Minibinder mutations against Isochorismatase domain-containing protein 1

The target is Isochorismatase domain-containing protein 1 from Schizophora.

Target sequence: MSKVRGPALYRLVPSKTLFMLCDVQEKFKPAIPLLSSLIENTTKLLAAGKVFQVPLLVTEQYPERLGKTVCELDIKHACANISKTMFSMLVEPVRKSMTDIFGGKPKTVVLFGLETHVCVEQTAFDLVNDEIDVWLVADCCASRHNQDRDLALERLRHIGCNIATSESVIFNLLGDKNNKSFKEITPLVKKISADMQLCRVSKN

Starting minibinder sequence: SDEDDDSPAGRKRRFKRALREAKEILAELKRRAAAGDPVGKDLLESLERAFRFAENGMEDLFVQAFKALLKRYRASQ

Modelled complex:
Amino acid sequence: MSKVRGPALYRLVPSKTLFMLCDVQEKFKPAIPLLSSLIENTTKLLAAGKVFQVPLLVTEQYPERLGKTVCELDIKHACANISKTMFSMLVEPVRKSMTDIFGGKPKTVVLFGLETHVCVEQTAFDLVNDEIDVWLVADCCASRHNQDRDLALERLRHIGCNIATSESVIFNLLGDKNNKSFKEITPLVKKISADMQLCRVSKN
Amino acid sequence: SDEDDDSPAGRKRRFKRALREAKEILAELKRRAAAGDPVGKDLLESLERAFRFAENGMEDLFVQAFKALLKRYRASQ
Repeated sequence: MSKVRGPALYRLVPSKTLFMLCDVQEKFKPAIPLLSSLIENTTKLLAAGKVFQVPLLVTEQYPERLGKTVCELDIKHACANISKTMFSMLVEPVRKSMTDIFGGKPKTVVLFGLETHVCVEQTAFDLVNDEIDVWLVADCCASRHNQDRDLALERLRHIGCNIATSESVIFNLLGDKNNKSFKEITPLVKKISADMQLCRVSKN
Repeated sequence: SDEDDDSPAGRKRRFKRALREAKEILAELKRRAAAGDPVGKDLLESLERAFRFAENGMEDLFVQAFKALLKRYRASQ
């Protein structure tokens, strides 16, 4: 039926899903106006991923200059935290970690971090080219300028990425209120997600 | 079989079995790495990453990663 591939909509399966956290580093704090809100939403997403036992890969862009992943984010359960200078996260050590975890590649990558129009976008291009389904977590993505973030997300949707929110991903993984993880998940989603100024048009 | 038992007890048994087997393979991989075997060194690094999942209480993820490693390990025999 399909002559143009759109984003695949399905229930995420933890054992076939990889969370990828891109370059949320200390030196970005003064440059990214929405970083504290991003950190709040990302904290919730990482906690949920740990409950569901979704593997996590983390990258740091040139940490000698940009610093380490912000200390507010708990990434102790990450299978790897890899330094890179290439904008895309798909450096050889990351690809090796995917093979170690999945015996190949994941079905889906849930991708979030900084900057949406630079490292996140180039990572998504590489993943799509590798025939991996990509879910962008829009309220966990940011750029110095919201215009760059918004246009990057639009381009990524056009090439077949699924544009989601942290809460949408969490509930997709949960699937059913009878899921054994329901009681651990509900406190994480009780508070409304921090406003990332998505879907803004014009104000009076 | 035990592979089909999704109860907490069944998952715990699978984890304990995988952990025991991983510890046996660990000794061999350390020996191979010390002897300069690059394949053994690579497998050792992969196994050590898998053990971090167990250390973090992520038992199902450990089992998943170890099963993937086993395929590579057996191919290297």

Every structure and binding outcome described here comes from computation rather than experiment.

The first design puts asparagine in place of Arg49 and tyrosine in place of Arg52, and the resulting binder is predicted to be far looser than the starting sequence. Both positions lie in binder helix 2, where Arg49 forms a salt bridge with target Asp100, close to the like-charged target Lys96, and Arg52 only grazes target Cys79. The variant has no reliable docked position, so the lost bridge is only a possible cause. The starting sequence remains the template, meaning the best design so far and the one that receives the next mutations.

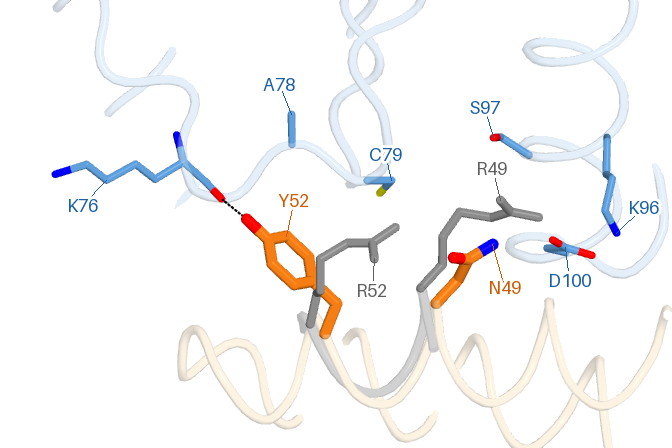
Asparagine in place of Arg49 and tyrosine in place of Arg52 near target Cys79, Lys96 and Asp100, with old side chains gray, new ones orange and target residues blue. The close-ups each come from a single predicted structure, whose polar contacts are dashed; only those that persist from model to model count as bonds in the text.

With histidine in place of Arg49 and tyrosine in place of Asp60, predicted engagement of the target wanes sharply. In the template, Asp60 of helix 3 rests against target Gln53 and hydrogen-bonds to it through the binder backbone. Histidine is short and mostly neutral, probably a poor substitute in the bridge to target Asp100, but the complex cannot be modelled with confidence and either mutation could be responsible.

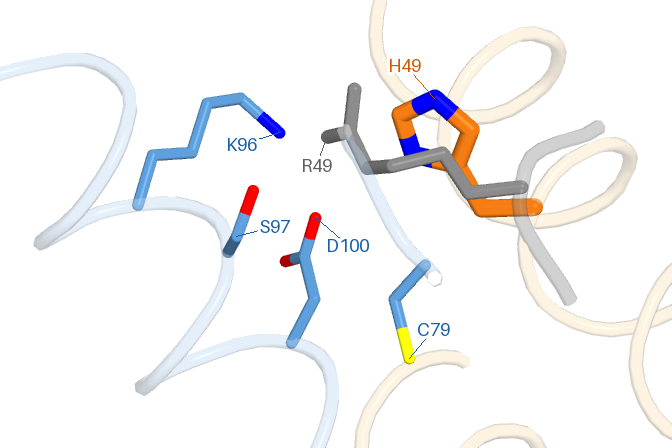
Histidine in place of Arg49, with target Cys79, Lys96, Ser97 and Asp100.

When lysine in place of Arg52 and histidine in place of Asn56 are introduced, the modelled complex is tighter. His56, at the end of binder helix 2, keeps the hydrogen bond to the backbone of target Lys76 and the contact with target His77, and now also lies against Lys76. Binder Lys52 makes no lasting contact. The broader ring may explain the gain, though neither mutation is tested alone. This design becomes the template.

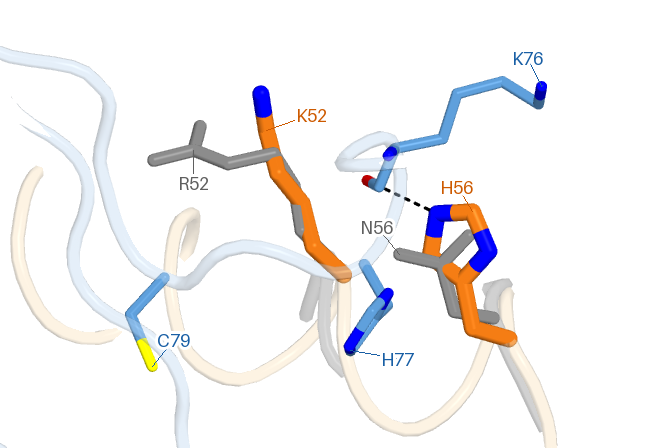
Histidine in place of Asn56 and lysine in place of Arg52, with target Lys76, His77 and Cys79.

Glutamine in place of Glu45, with arginine in place of Lys67, is expected to make the binder neither tighter nor looser. These positions, in helices 2 and 3, have no stable contact with the target before or after, which probably explains their tolerance. The template is unchanged.

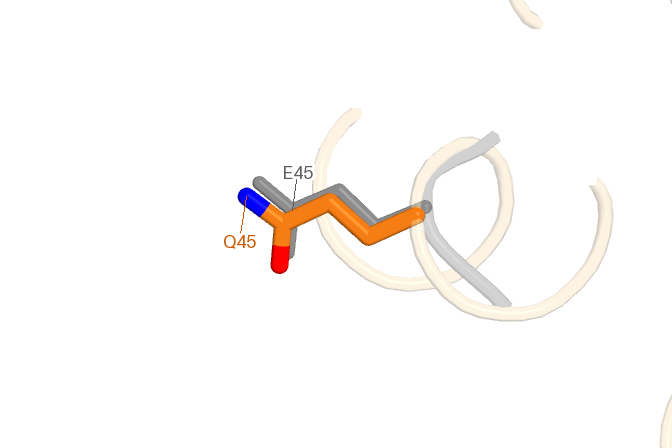
Glutamine in place of Glu45, with no target residue near enough to show.

Swap in glutamate in place of Asp42 and phenylalanine in place of Leu61, and the binder ends up weaker in the prediction. Binder position 42 loses its salt bridge to target Lys96. Leu61 in helix 3 sits against target Pro55 and makes a backbone hydrogen bond to target Gln53, whereas phenylalanine meets target Pro14 and Ser15, with the binder docked differently. The ring may be too bulky for the leucine site. Neither mutation is kept.

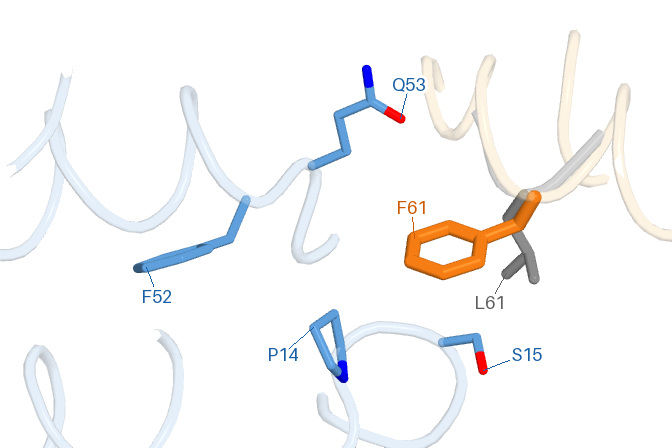
Phenylalanine in place of Leu61, with the old binder overlaid on the new pose beside target Pro14, Ser15, Phe52 and Gln53.

Introducing histidine in place of Met58 and threonine in place of Leu61 greatly decreases predicted affinity. Met58, in the binder loop between helices 2 and 3, lies across target Lys50, Gln53 and His77 in the template. Both mutations exchange a hydrophobic side chain for a more polar one, which plausibly spoils the packing around target Gln53 and Pro55, although no dependable structure emerges to show it.

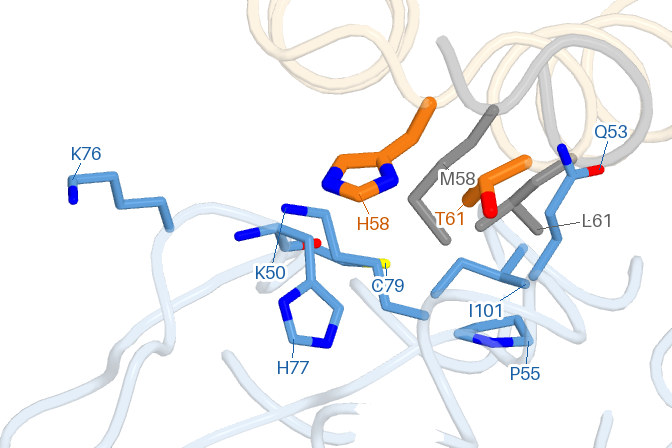
Histidine in place of Met58 and threonine in place of Leu61, near target Lys50, Gln53, Pro55 and His77.

The next design carries glutamate in place of His56 and histidine in place of Leu61, and it is computed to bind far more loosely than the template. It removes the ring beside target Lys76 and His77 and puts a polar group where leucine meets target Pro55. Its placement on the target is uncertain, and the two effects cannot be separated.

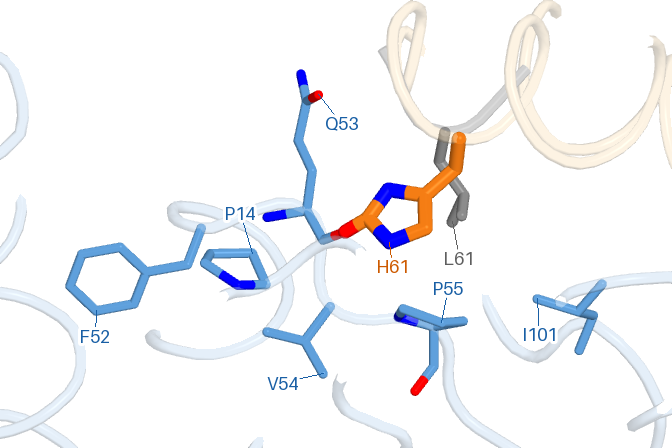
Histidine in place of Leu61, near target Gln53, Val54, Pro55 and Ile101.

For the variant with threonine in place of Gln64 and aspartate in place of Arg72, modelled engagement falls steeply. In binder helix 3, Gln64 hydrogen-bonds to the backbone of target Ser15 and Ile101, while Arg72 pairs with target Asp100. Threonine is probably too short to span those backbone groups, and aspartate could repel Asp100. Both ideas are inferences, since the variant finds no convincing binding mode.

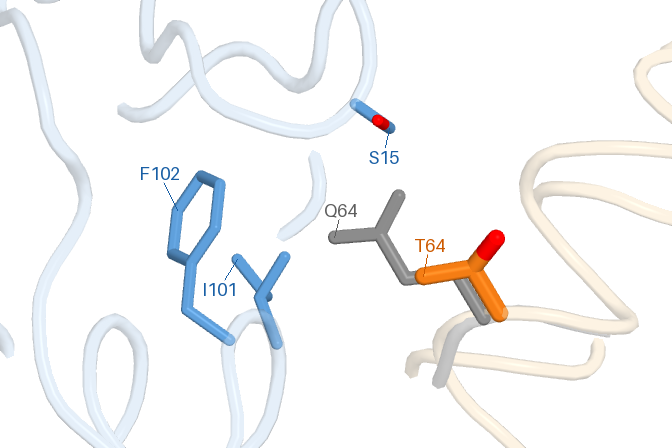
Threonine in place of Gln64, with target Ser15, Ile101 and Phe102.

When tryptophan in place of Gln64 is introduced alone, the predicted complex is far weaker and has no well-defined arrangement. This isolates binder position 64 as sensitive. The slim glutamine amide can both donate and accept hydrogen bonds, and a bulky indole probably cannot reproduce its fit between target Ser15 and Ile101. The template keeps glutamine.

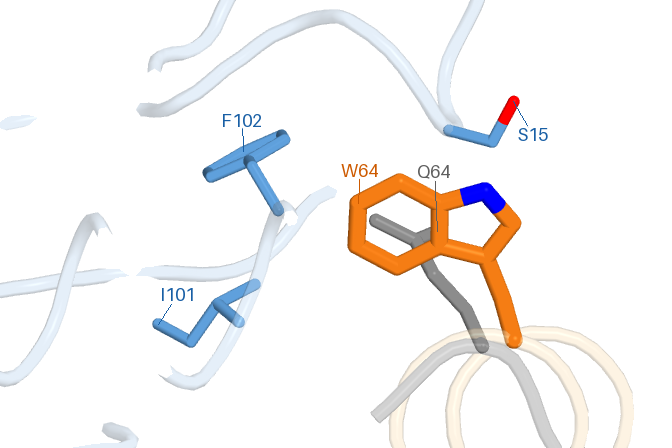
Tryptophan in place of Gln64, with target Ser15, Ile101 and Phe102.

Tyrosine in place of Arg11 is predicted to leave the binder about as tight as the template. Arg11, in helix 1, lies against target Lys180 despite their shared positive charge, and tyrosine only brushes that lysine. Relief of repulsion may offset the lost packing, or the contact may simply matter little. The mutation is not carried forward.

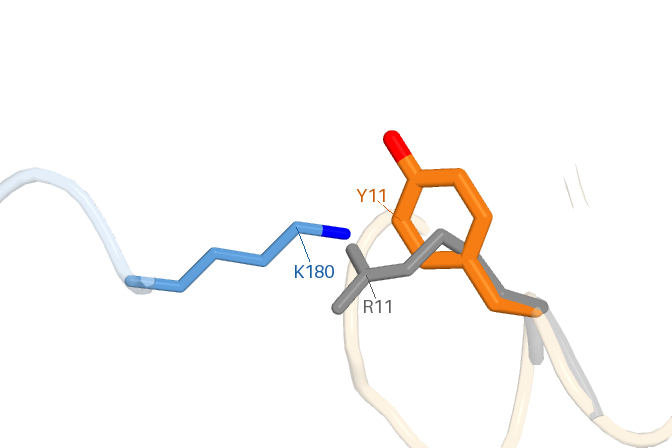
Tyrosine in place of Arg11, beside target Lys180.

Put valine in place of Ala68 and the binder ends up far stronger in the model. The alanine, in helix 3, scarcely reaches target Thr99, Asp100, Ile101 and Gly103. Valine settles against Asp100 and Gly103, and binder Phe53 gains a contact with target Ile101. The added methyl groups appear to fill a gap, helped by the close approach that a target glycine allows. This design becomes the template.

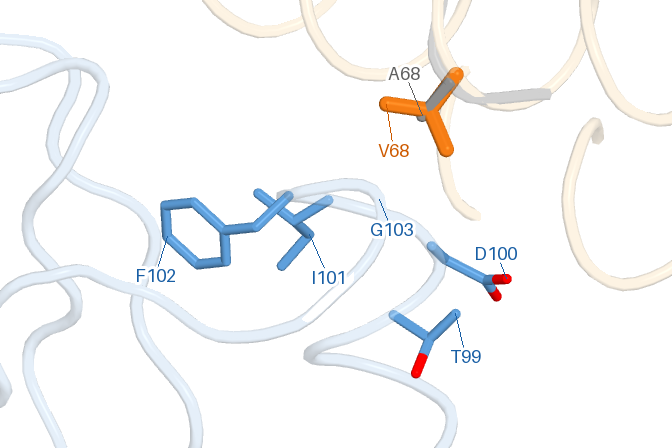
Valine in place of Ala68, with the target stretch from Thr99 to Gly103.

Introducing glutamate in place of His56 and alanine in place of Val68 sharply lowers computed affinity. Binder Glu56 forms a salt bridge with target Lys50 but gives up the contacts with target Lys76 and His77. Alanine again only skims the surface, and binder Phe53 loses target Ile101. Undoing the valine probably accounts for much of the drop, and the new bridge does not make up for it.

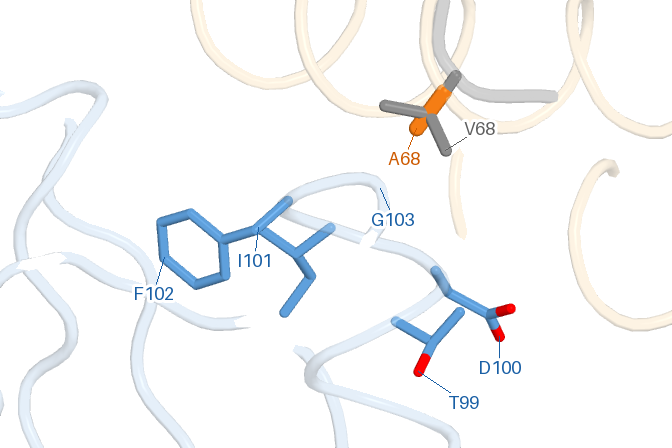
Alanine in place of Val68, with the target stretch from Thr99 to Gly103.

Leucine in place of Arg49 is evaluated together with asparagine in place of His56, and the result is a tighter predicted binder. Leu49 trades the salt bridge for packing against target Cys79, Ser97 and Asp100, and removes a positive charge near target Lys96. Binder Phe53 also gains target Pro55. Asn56 retains the hydrogen bond to the target Lys76 backbone and the contact with target His77. The contacts suggest that position 49 benefits from nonpolar packing, though leucine is not tested alone. Both mutations enter the template.

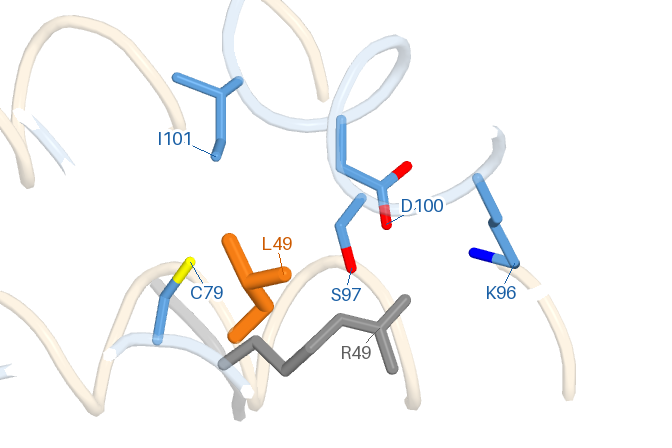
Leucine in place of Arg49, with target Cys79, Lys96, Ser97, Asp100 and Ile101.

With lysine in place of Arg72, predicted engagement persists essentially unchanged. Lysine keeps the salt bridge to target Asp100 and likewise sits near target Lys96, suggesting that either positive side chain can serve here. The template retains arginine.

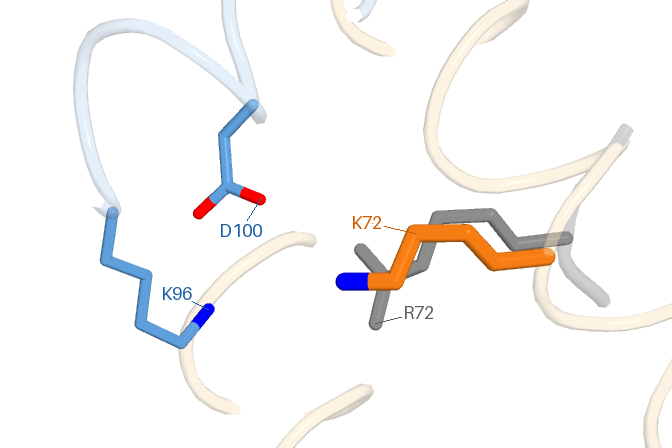
Lysine in place of Arg72, with target Lys96 and Asp100.

When glutamate in place of Asp42 is introduced alone, the modelled complex is about as tight as before. The longer side chain in helix 2 leans on target Lys96 instead of forming a salt bridge with it. This tolerance points to phenylalanine at binder position 61 as the likelier cause of the earlier paired loss, although the template has since changed. Asp42 stays.

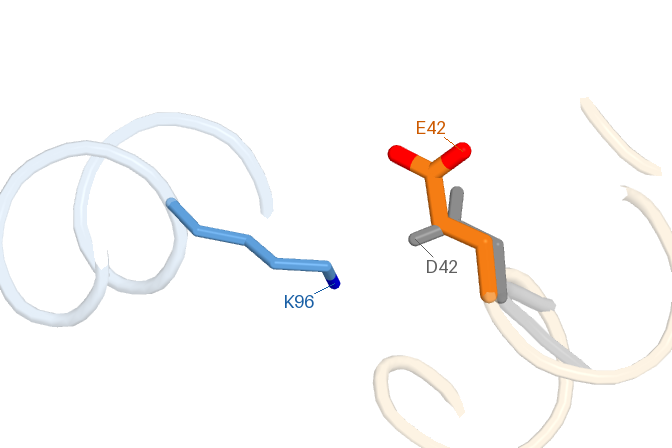
Glutamate in place of Asp42, beside target Lys96.

Glutamate in place of Leu49, with serine in place of Met58, is expected to make the binder far looser. Glu49 hardly reaches target Cys79, and Ser58 only grazes target Gln53. The losses spread, as binder Phe53 leaves target Pro55 and Ile101 and binder Asn56 no longer rests on target His77. An acid near target Asp100 may be repelled, and serine is probably too small to replace methionine. Neither mutation is kept.

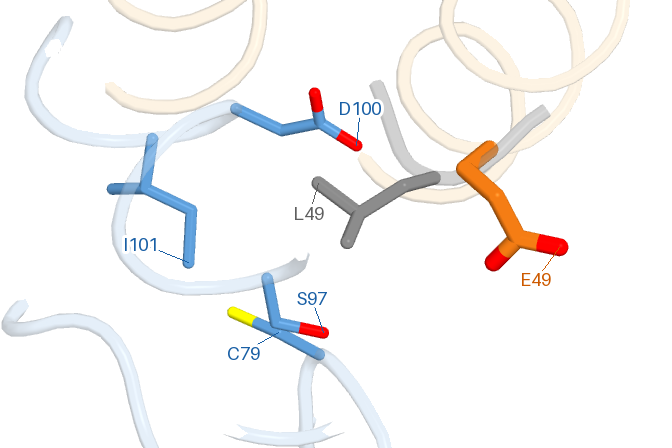
Glutamate in place of Leu49, with target Cys79, Ser97, Asp100 and Ile101.

The best design overall has leucine in place of Arg49, lysine in place of Arg52 and valine in place of Ala68, with position 56 back at its original asparagine. It is predicted to bind far better than the start, with a confidently modelled interface.

Final sequence: SDEDDDSPAGRKRRFKRALREAKEILAELKRRAAAGDPVGKDLLESLELAFKFAENGMEDLFVQAFKVLLKRYRASQ

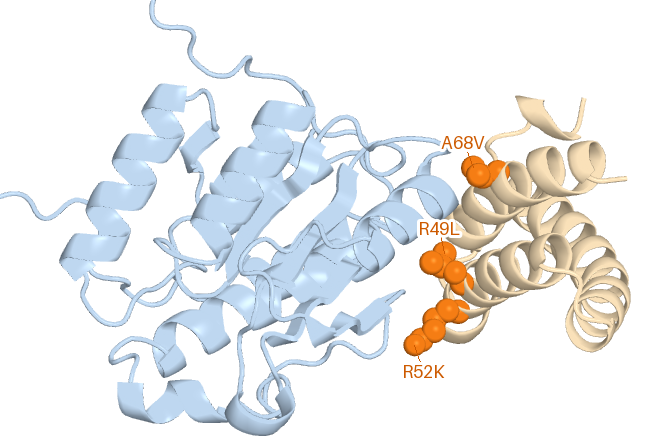
The whole final complex, with the target pale blue, the binder pale orange and the side chains that differ from the start as orange spheres.

The predictions favor a binder that presents close-fitting hydrophobic side chains from helices 2 and 3 and the loop between them. The clearest case is valine at binder position 68, against target Asp100 and Gly103. Paired mutations also support leucine at 49 against target Cys79 and Ser97, methionine at 58 across target Gln53 and His77, and leucine at 61 on target Pro55. Binder Phe53 is never mutated, but its packing extends to target Ile101 and Pro55 as the designs improve.

Around this patch, the favored binder keeps glutamine at 64 and asparagine or histidine at 56 for hydrogen bonds to the target backbone, and arginine or lysine at 72 for target Asp100. Either acid serves at 42, near target Lys96. In the final model, binder Lys52 rests on target Cys79, binder Ser46 hydrogen-bonds to target Lys96 and Asp100, and the binder backbone from Glu59 to Leu61 holds target Gln53. Binder positions 11, 45 and 67 appear indifferent to the mutations tried.

The predictions argue most directly against tryptophan at binder position 64 and alanine at 68. With less certainty, because the mutations come in pairs, they also disfavor polar or aromatic replacements for Leu61, serine or histidine at 58, asparagine, histidine or glutamate at 49, threonine at 64, and acids at 56 or 72.